# Designing a minibinder for a Mucilaginibacter single-stranded DNA-binding protein

The target is a single-stranded DNA-binding protein from Mucilaginibacter, possibly one domain of it.

Target sequence: MLNRNTVNKVILMGYISNAPRWHKVESQLFLCFTLVTTERIKTVGEQQVHEEQHKVSVPANLADADVLVKGTTLYLQGRLQTKMVLDENKVRHYRSEIVALGIEPIEIKTPVLAQTAIH

Starting binder: GEVIEVRFKTDKIPADSLDFILAIVQFIKNQVGDDDAKVIPRIEKDKDGKEIIRAIAKDSDGDIRTYIFTFN

Modelled complex:
Amino acid sequence: MLNRNTVNKVILMGYISNAPRWHKVESQLFLCFTLVTTERIKTVGEQQVHEEQHKVSVPANLADADVLVKGTTLYLQGRLQTKMVLDENKVRHYRSEIVALGIEPIEIKTPVLAQTAIH
Amino acid sequence: GEVIEVRFKTDKIPADSLDFILAIVQFIKNQVGDDDAKVIPRIEKDKDGKEIIRAIAKDSDGDIRTYIFTFN
């Protein structure tokens, strides 16, 4: 078998928008949530905020459920994975998700200017 | 002159990773609300010898903000 040189890497910084839930897949436990990232799209005379919602699955050995909660901001390294899901009518749907390979919660502190810079 | 502190709660992210630095630059541009902001990150050491990232961002209006990324 020939060695293939391919890359599947995702890097995101964003916040958790829903209450994470545990899901078990083939004896493996994942903490699952939606991560939101935002960007500004430059248009003539107007800035527009574009939000992307990313489905994230964190293997249990990387998941700290006391820290990974709705509202948590984090840095994530992961990979894309396509899942096949059957609906009520047995129609196949393919959904992309991100499987976390590294996850670091972030705390953004209020600027110190409010304490030292008077106005 | 606003100073914003961003604390990582683990020390496992290499501060010199190119991928991480690029993510920080984009994060800062989003925070200032200006994709054209000029962001200059620098890896520095604090008084205890721990690596931090200090990034100075200047938006299109000339406003300057300083971001300090720490790793505990």
């Amino acid at each position: 078998m020939l060695n293939r040189n391919t890359v599947n890497k995702v890097i995101l910084m964003g916040y958790i928008s829903n209450a994470p839930r545990w899901h078990k897949v083939e004896s493996q436990l994942f903490l699952c949530f939606t991560l939101v990232t935002t960007e500004r799209i430059k248009t003539v005379g107007e800035q527009q905020v574009h939000e992307e919602q990313h489905k994230v699955s964190v293997p249990a050995n990387l998941a700290d459920a006391d820290v990974l909660v709705k509202g948590t901001t984090l840095y994530l390294q992961g990979r894309l994975q396509t899942k096949m899901v059957l609906d009520e009518n047995k129609v196949r749907h393919y959904r992309s998700e991100i499987v976390a390979l590294g996850i670091e919660p972030i705390e953004i502190k209020t600027p110190v200017l409010a304490q030292t810079a008077i106005h | 002159g606003e100073v914003i502190e961003v604390r990582f709660k683990t020390d496992k992210i290499p501060a010199d990773s190119l991928d991480f630095i690029l993510a920080i630059v984009q994060f800062i541009k989003n925070q200032v609300g200006d994709d054209d902001a000029k962001v200059i990150p620098r890896i520095e050491k604090d008084k205890d010898g721990k690596e931090i990232i200090r990034a100075i961002a200047k938006d299109s209006d000339g406003d300057i903000r300083t971001y300090i990324f720490t790793f505990n």

All structures here, and all judgments of whether an edit strengthens, weakens or preserves binding, are computed rather than measured.

## The binder's loops and scaffold

The variant K9F+S60L is expected to be a much stronger binder than the starting design. In the loop after strand 1, binder Lys9 lies against target Pro105 and forms a backbone hydrogen bond with it. Phe9 gives up that bond and rests against target Ile106 and Glu107, while Leu60, in another loop, grazes target Gln47 where serine made no lasting contact. Binder Arg7 also loses its closeness to the like charge of target Lys109, and binder Thr10 its hydrogen bond to target Glu104. Added nonpolar contact may explain the gain, though neither edit can be credited alone. Both are carried forward.

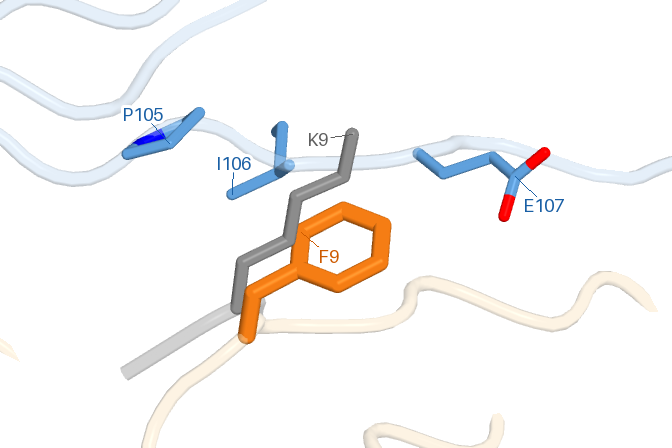
K9F, with the old side chain in gray, the new one in orange, and target Pro105, Ile106 and Glu107 in blue. Here and below, any dashes link polar atoms that lie close in one sampled model; a bond that most other predictions lack is treated as absent in the text.

F27M underperforms the best design so far in silico. Binder Phe27, on helix 1, sits against target Met13 and Ile108. Methionine reaches the same residues, although binder Phe8 loses contact with target Glu104. A broad, rigid ring probably fills this hydrophobic patch better than a flexible chain.

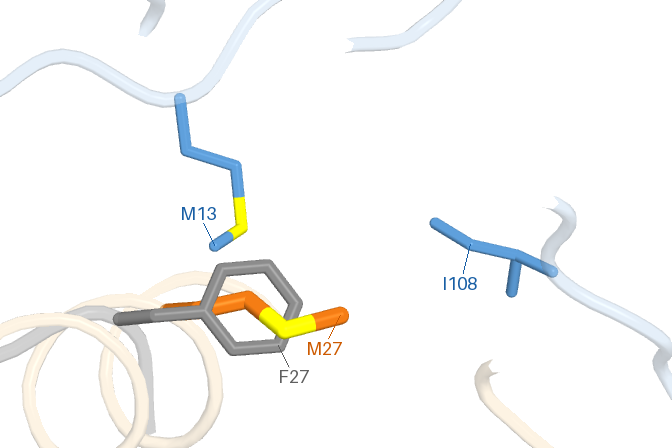
F27M beside target Met13 and Ile108.

I64T is expected to leave binding about the same. Neither isoleucine nor threonine at this position on binder strand 4 holds a contact with the target, and the loss of contact between binder Asn30 and target Glu39 has no evident cost. The edit is not kept.

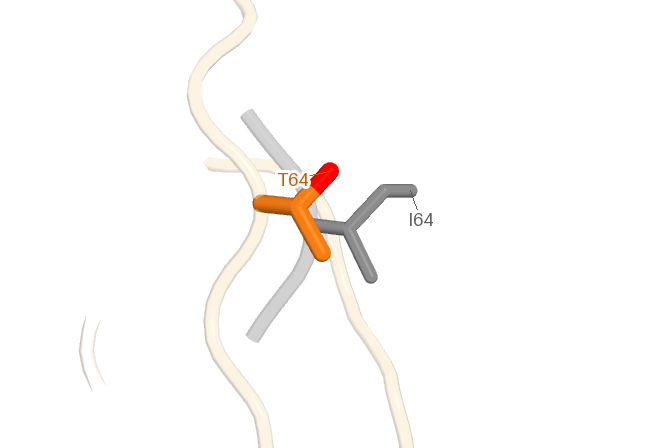
I64T, with no target residue close enough to draw.

## The strand pairing

E2K performs about as well in silico as the best design so far. Binder Glu2, at the start of strand 1, touches target Thr110, whereas lysine finds no regular partner. Since even a charge reversal is tolerated, this contact seems to contribute little. Glu2 stays.

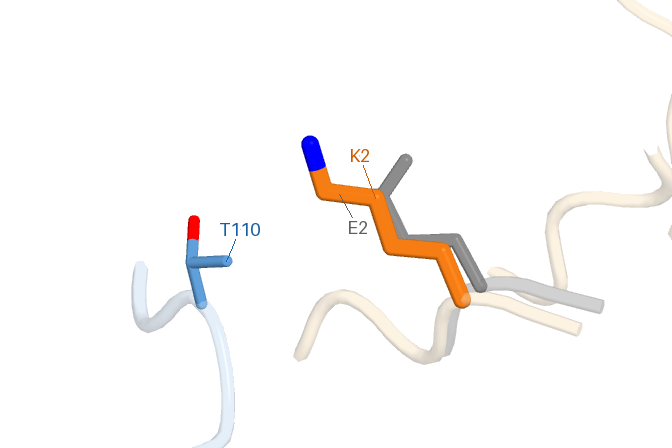
E2K near target Thr110.

With E5N+R7K, the design is expected to be a weaker binder. Binder positions 5 and 7 pair with the target's strand through backbone hydrogen bonds to Lys109 and Glu107, respectively. These bonds survive, while the contact between binder Asn30 and target Glu39 disappears. Asparagine removes a negative charge near target Lys109 and is generally less suited to strands, either of which could matter, but its effect cannot be separated from that of Lys7.

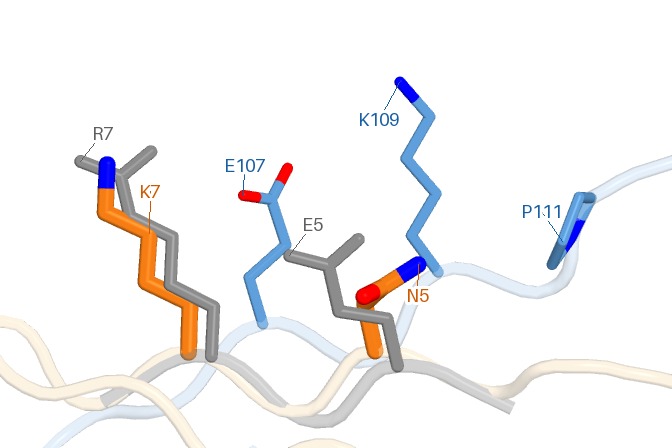
E5N+R7K alongside target Glu107, Lys109 and Pro111.

E5K+V6L is expected to hurt considerably. Binder Lys5 keeps the backbone bond to target Lys109, and Leu6 touches target Ile106 as well as valine's partner, Ile108. However, the binder shifts: its Phe9 gains a backbone bond to target Pro105, but its Phe8, Asn30 and Gly33 lose their respective contacts with target Tyr75, Glu39 and Gln47. Repulsion between the lysines, or the extra bulk of leucine, may push the binder out of place.

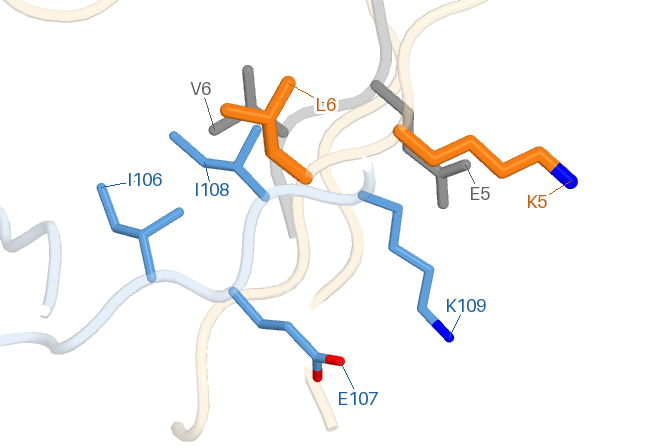
E5K+V6L against the target stretch from Ile106 to Lys109.

## The helix face and the adjoining strand

D19N+L60K is expected to be a far weaker binder. On helix 1, binder Asp19 lies against target Lys9 and Ile11 and forms a salt bridge with that lysine, while binder Leu60 skims target Gln47. The variant cannot be placed reliably on the target, so its contacts are unknown. Neutralizing the aspartate is a plausible cause, but so is putting a charge in place of the leucine.

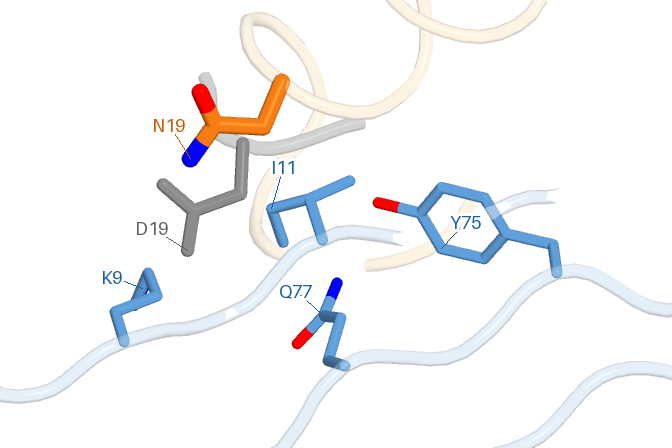
D19N with target Lys9, Ile11, Tyr75 and Gln77.

R7K+A23W also underperforms by a wide margin in silico, and yields no trustworthy model of the complex. In the best design so far, binder Arg7 pairs with the backbone of target Glu107, and binder Ala23 brings the helix close against target Tyr75. Tryptophan may simply not fit where a methyl group does. Lys7 also appeared in an earlier unfavorable pair, however, and may share responsibility.

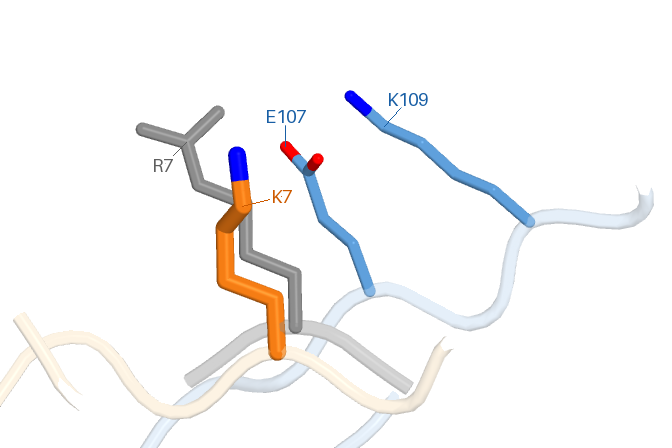
R7K near target Glu107 and Lys109.

The single edit N30Y is expected to hurt greatly. Binder Asn30, toward the end of the helix, hydrogen-bonds to the backbone of target Thr38, touches target Glu39 and shares a backbone-mediated bond with target Arg40. Tyrosine still bonds to Thr38 and Arg40 and lies against both, as well as Glu39. The contacts alone do not explain the loss, though the ring may be too bulky for a site that suits a small amide.

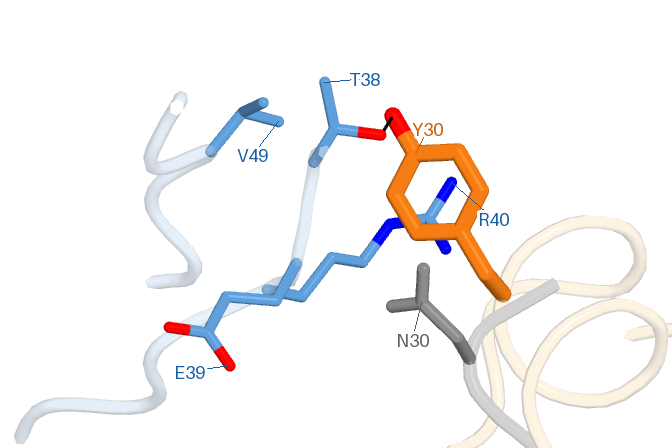
N30Y among target Thr38, Glu39, Arg40 and Val49.

E2D+I4A underperforms in silico. On binder strand 1, Asp2 touches target Pro111 instead of Thr110. Binder Ile4 brushes the target stretch from Ile108 to Pro111, while alanine settles against Thr110 alone. Because position 2 tolerated lysine, the loss of a branched, strand-favoring side chain at position 4 is the likelier cause, although it is not tested alone.

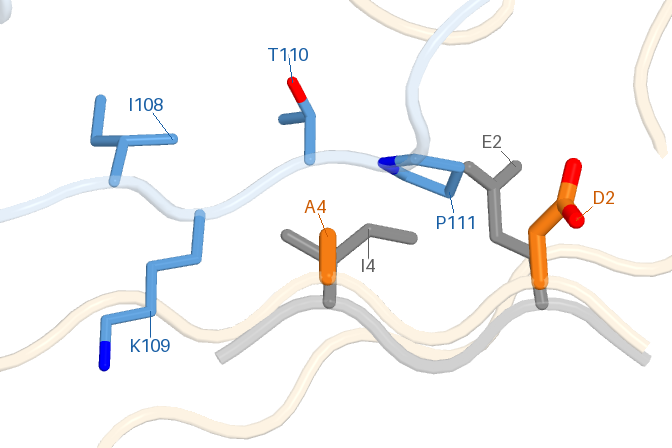
E2D+I4A beside the target stretch from Ile108 to Pro111.

R7F is expected to make a weaker binder. Phenylalanine retains the backbone bond from binder position 7 to target Glu107 and adds contact with both Glu107 and target Lys109. These charged neighbors may prefer a long polar side chain to a nonpolar ring. Positive charge may not be sufficient, since both variants carrying Lys7 also fell behind, albeit with other edits present.

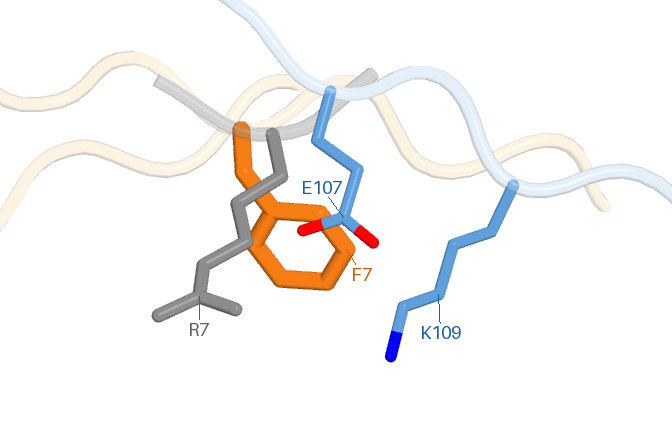
R7F next to target Glu107 and Lys109.

N30M is expected to hurt as well. Methionine on the binder helix keeps the contact with target Glu39 but loses the hydrogen bonds to target Thr38 and Arg40, and binder Gly33 loses its bond to target Gln47. Missing bonds cannot be the whole explanation at this position, because tyrosine kept bonds to Thr38 and Arg40 and fared worse. Together, the two variants suggest that asparagine's compact size and bonding geometry both matter.

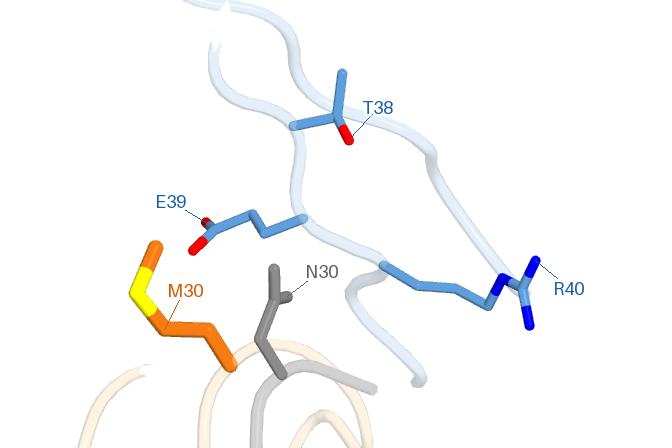
N30M with target Thr38, Glu39 and Arg40.

## The rim of the interface and the scaffold behind it

L22F+I53V outperforms the best design so far in silico. Binder positions 22, on the helix, and 53, on strand 3, make no sustained contact with the target before or after the edits. The only difference at the interface is that binder Phe8 leaves target Glu104, so the contacts do not account for the gain. Better packing within the binder is one possibility. Both edits are carried forward.

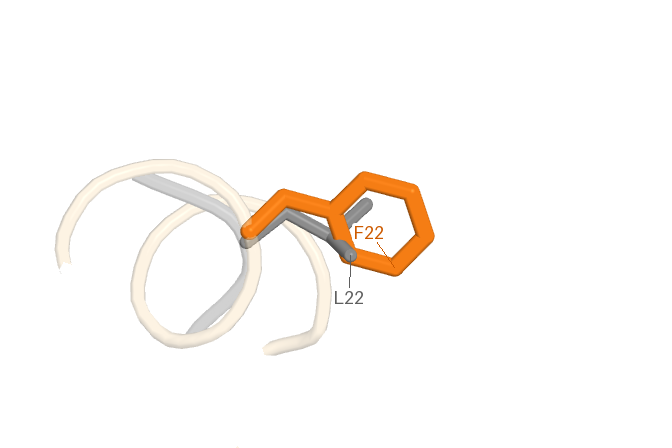
L22F, with no target residue within drawing range.

I4V+I43V is expected to make little difference. Valine at binder position 4 touches target Thr110 just as isoleucine does, and position 43, on binder strand 2, remains out of contact. Binder Phe8 replaces binder Thr10 against target Glu104. Valine preserves the branching that alanine lacked, which may be all that position 4 needs. Neither edit is kept.

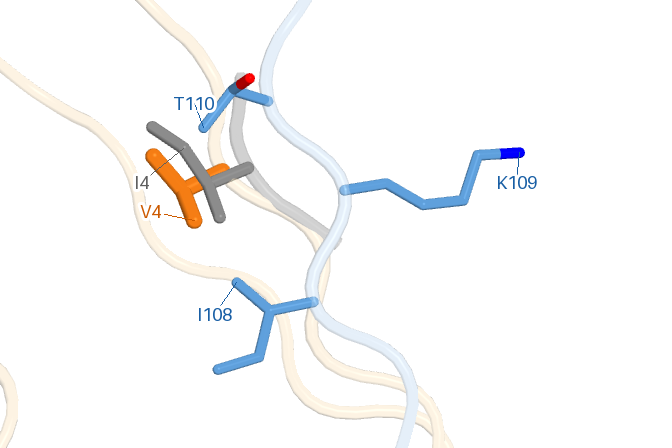
I4V near target Ile108, Lys109 and Thr110.

A15K is expected to help. Neither alanine nor lysine, in the binder loop leading into the helix, engages the target consistently, and binder Ile13 loses its contact with target Glu104. The contacts offer no explanation, though an effect on loop shape or overall charge is conceivable. Lys15 joins the best design so far.

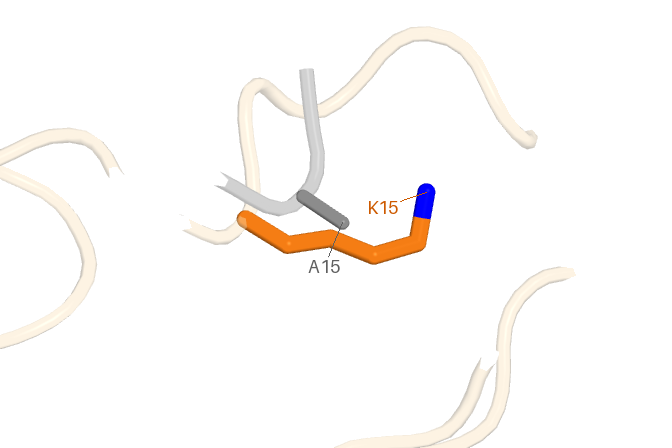
A15K, with no target residue near enough to show.

## The helix and the contact loops

F27I+G33Y is expected to be a much weaker binder. Isoleucine at binder position 27 still meets target Met13 but no longer reaches target Ile108. In the loop after the helix, Tyr33 leans on target Arg40 and loses the hydrogen bond that the Gly33 backbone makes to target Gln47. Binder Phe8 regains contact with target Glu104. Poorer coverage of the hydrophobic patch would agree with the methionine result, and the loop may also need glycine's backbone freedom, but the two effects cannot be separated.

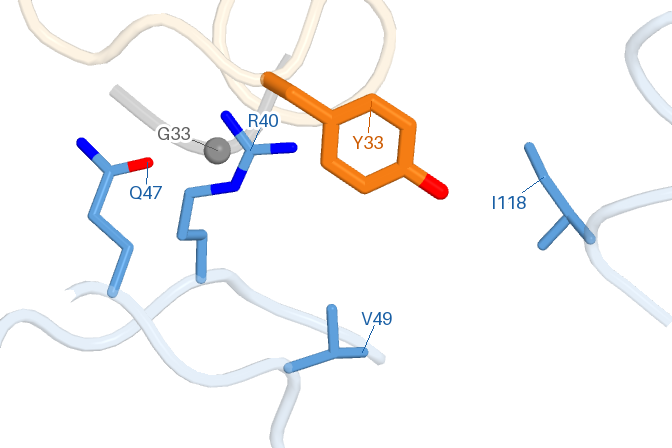
G33Y with target Arg40, Gln47, Val49 and Ile118.

K15A+L60S, which restores two starting residues, underperforms heavily in silico. Binder position 15 remains out of contact, Ser60 loses leucine's light touch on target Gln47, and binder Gly33 loses its bond to the same glutamine. The drop is larger than the earlier gain from A15K, which suggests that Leu60 matters too, perhaps by steadying the region around target Gln47.

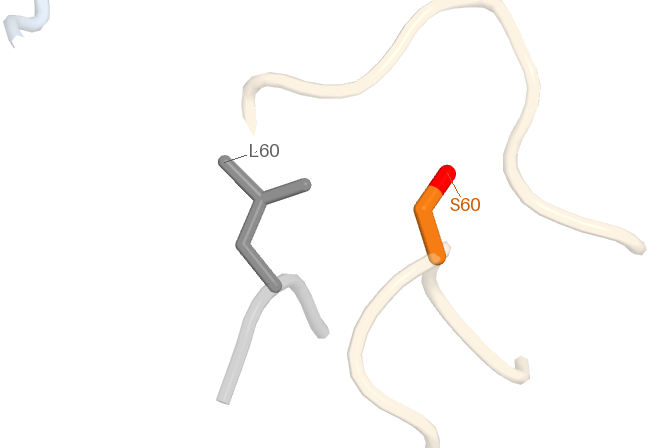
L60S, with the old binder laid onto the new pose and no target residue close enough to draw.

F9L+G33D is expected to hurt severely. Binder Phe9 now spans target Pro105, Ile106 and Glu107, whereas leucine contacts only Pro105, forming a backbone bond with it as the starting lysine did. Binder Asp33 loses the bond to target Gln47 and only grazes target Arg40. A new salt bridge from binder Arg7 to target Glu107 and renewed contact between binder Ile13 and target Glu104 do not compensate. Losing the ring, the glycine or both could be responsible.

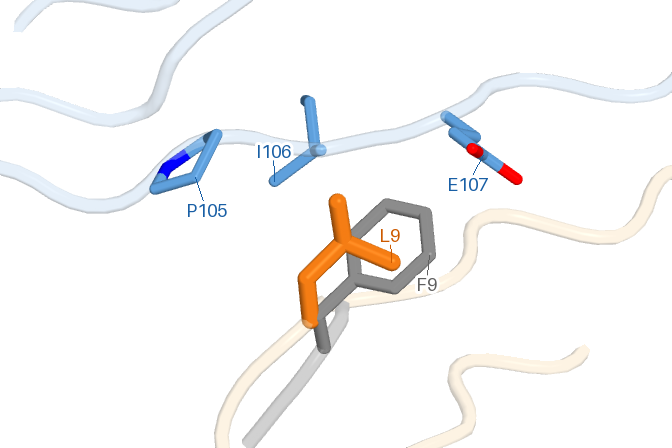
F9L beside target Pro105, Ile106 and Glu107.

## The interface as a whole

The best design overall carries K9F+A15K+L22F+I53V+S60L. It is expected to be a much stronger binder than the starting design, and its interface is predicted with confidence.

Final binder: GEVIEVRFFTDKIPKDSLDFIFAIVQFIKNQVGDDDAKVIPRIEKDKDGKEIVRAIAKDLDGDIRTYIFTFN

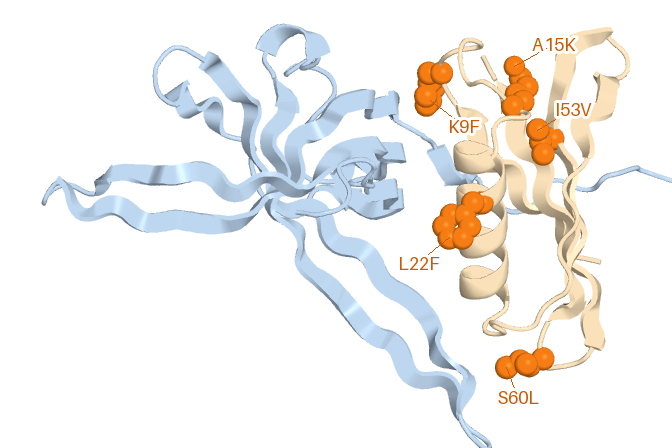
The final complex, with the target in pale blue, the binder in pale orange and the side chains that differ from the start as orange spheres.

The predictions favor a binder whose first strand pairs with the backbone of target Glu107 and Lys109, with Glu5 and Arg7 beside those charged residues. Binder Val6 and Phe8 supply nonpolar contact with target Ile106, Ile108 and Tyr75, and an aromatic ring at binder position 9 covers target Pro105 to Glu107. A branched side chain appears sufficient at binder position 4, while position 2 is permissive.

On the binder helix, the favored arrangement is an acidic Asp19 facing target Lys9, Phe20 and a small Ala23 against target Tyr75, Phe27 across target Met13 and Ile108, and a compact, polar Asn30 bonding to the backbone of target Thr38 and Arg40. Beyond the helix, binder Gly33 bonds to target Gln47 and binder Asp34 forms a salt bridge with target Lys42. Leu60, Lys15 and the Phe22 and Val53 pair are also favored, despite little or no direct contact.

Single edits argue against methionine at binder position 27, larger side chains at 30 and phenylalanine at 7. Paired edits suggest, less firmly, avoiding lysine at 5, a neutral residue at 19, bulk at 23, and replacement of Gly33 or Leu60. For this target, the predictions favor side chains matched to each site in size and polarity, since extra contact alone often accompanies a poorer result.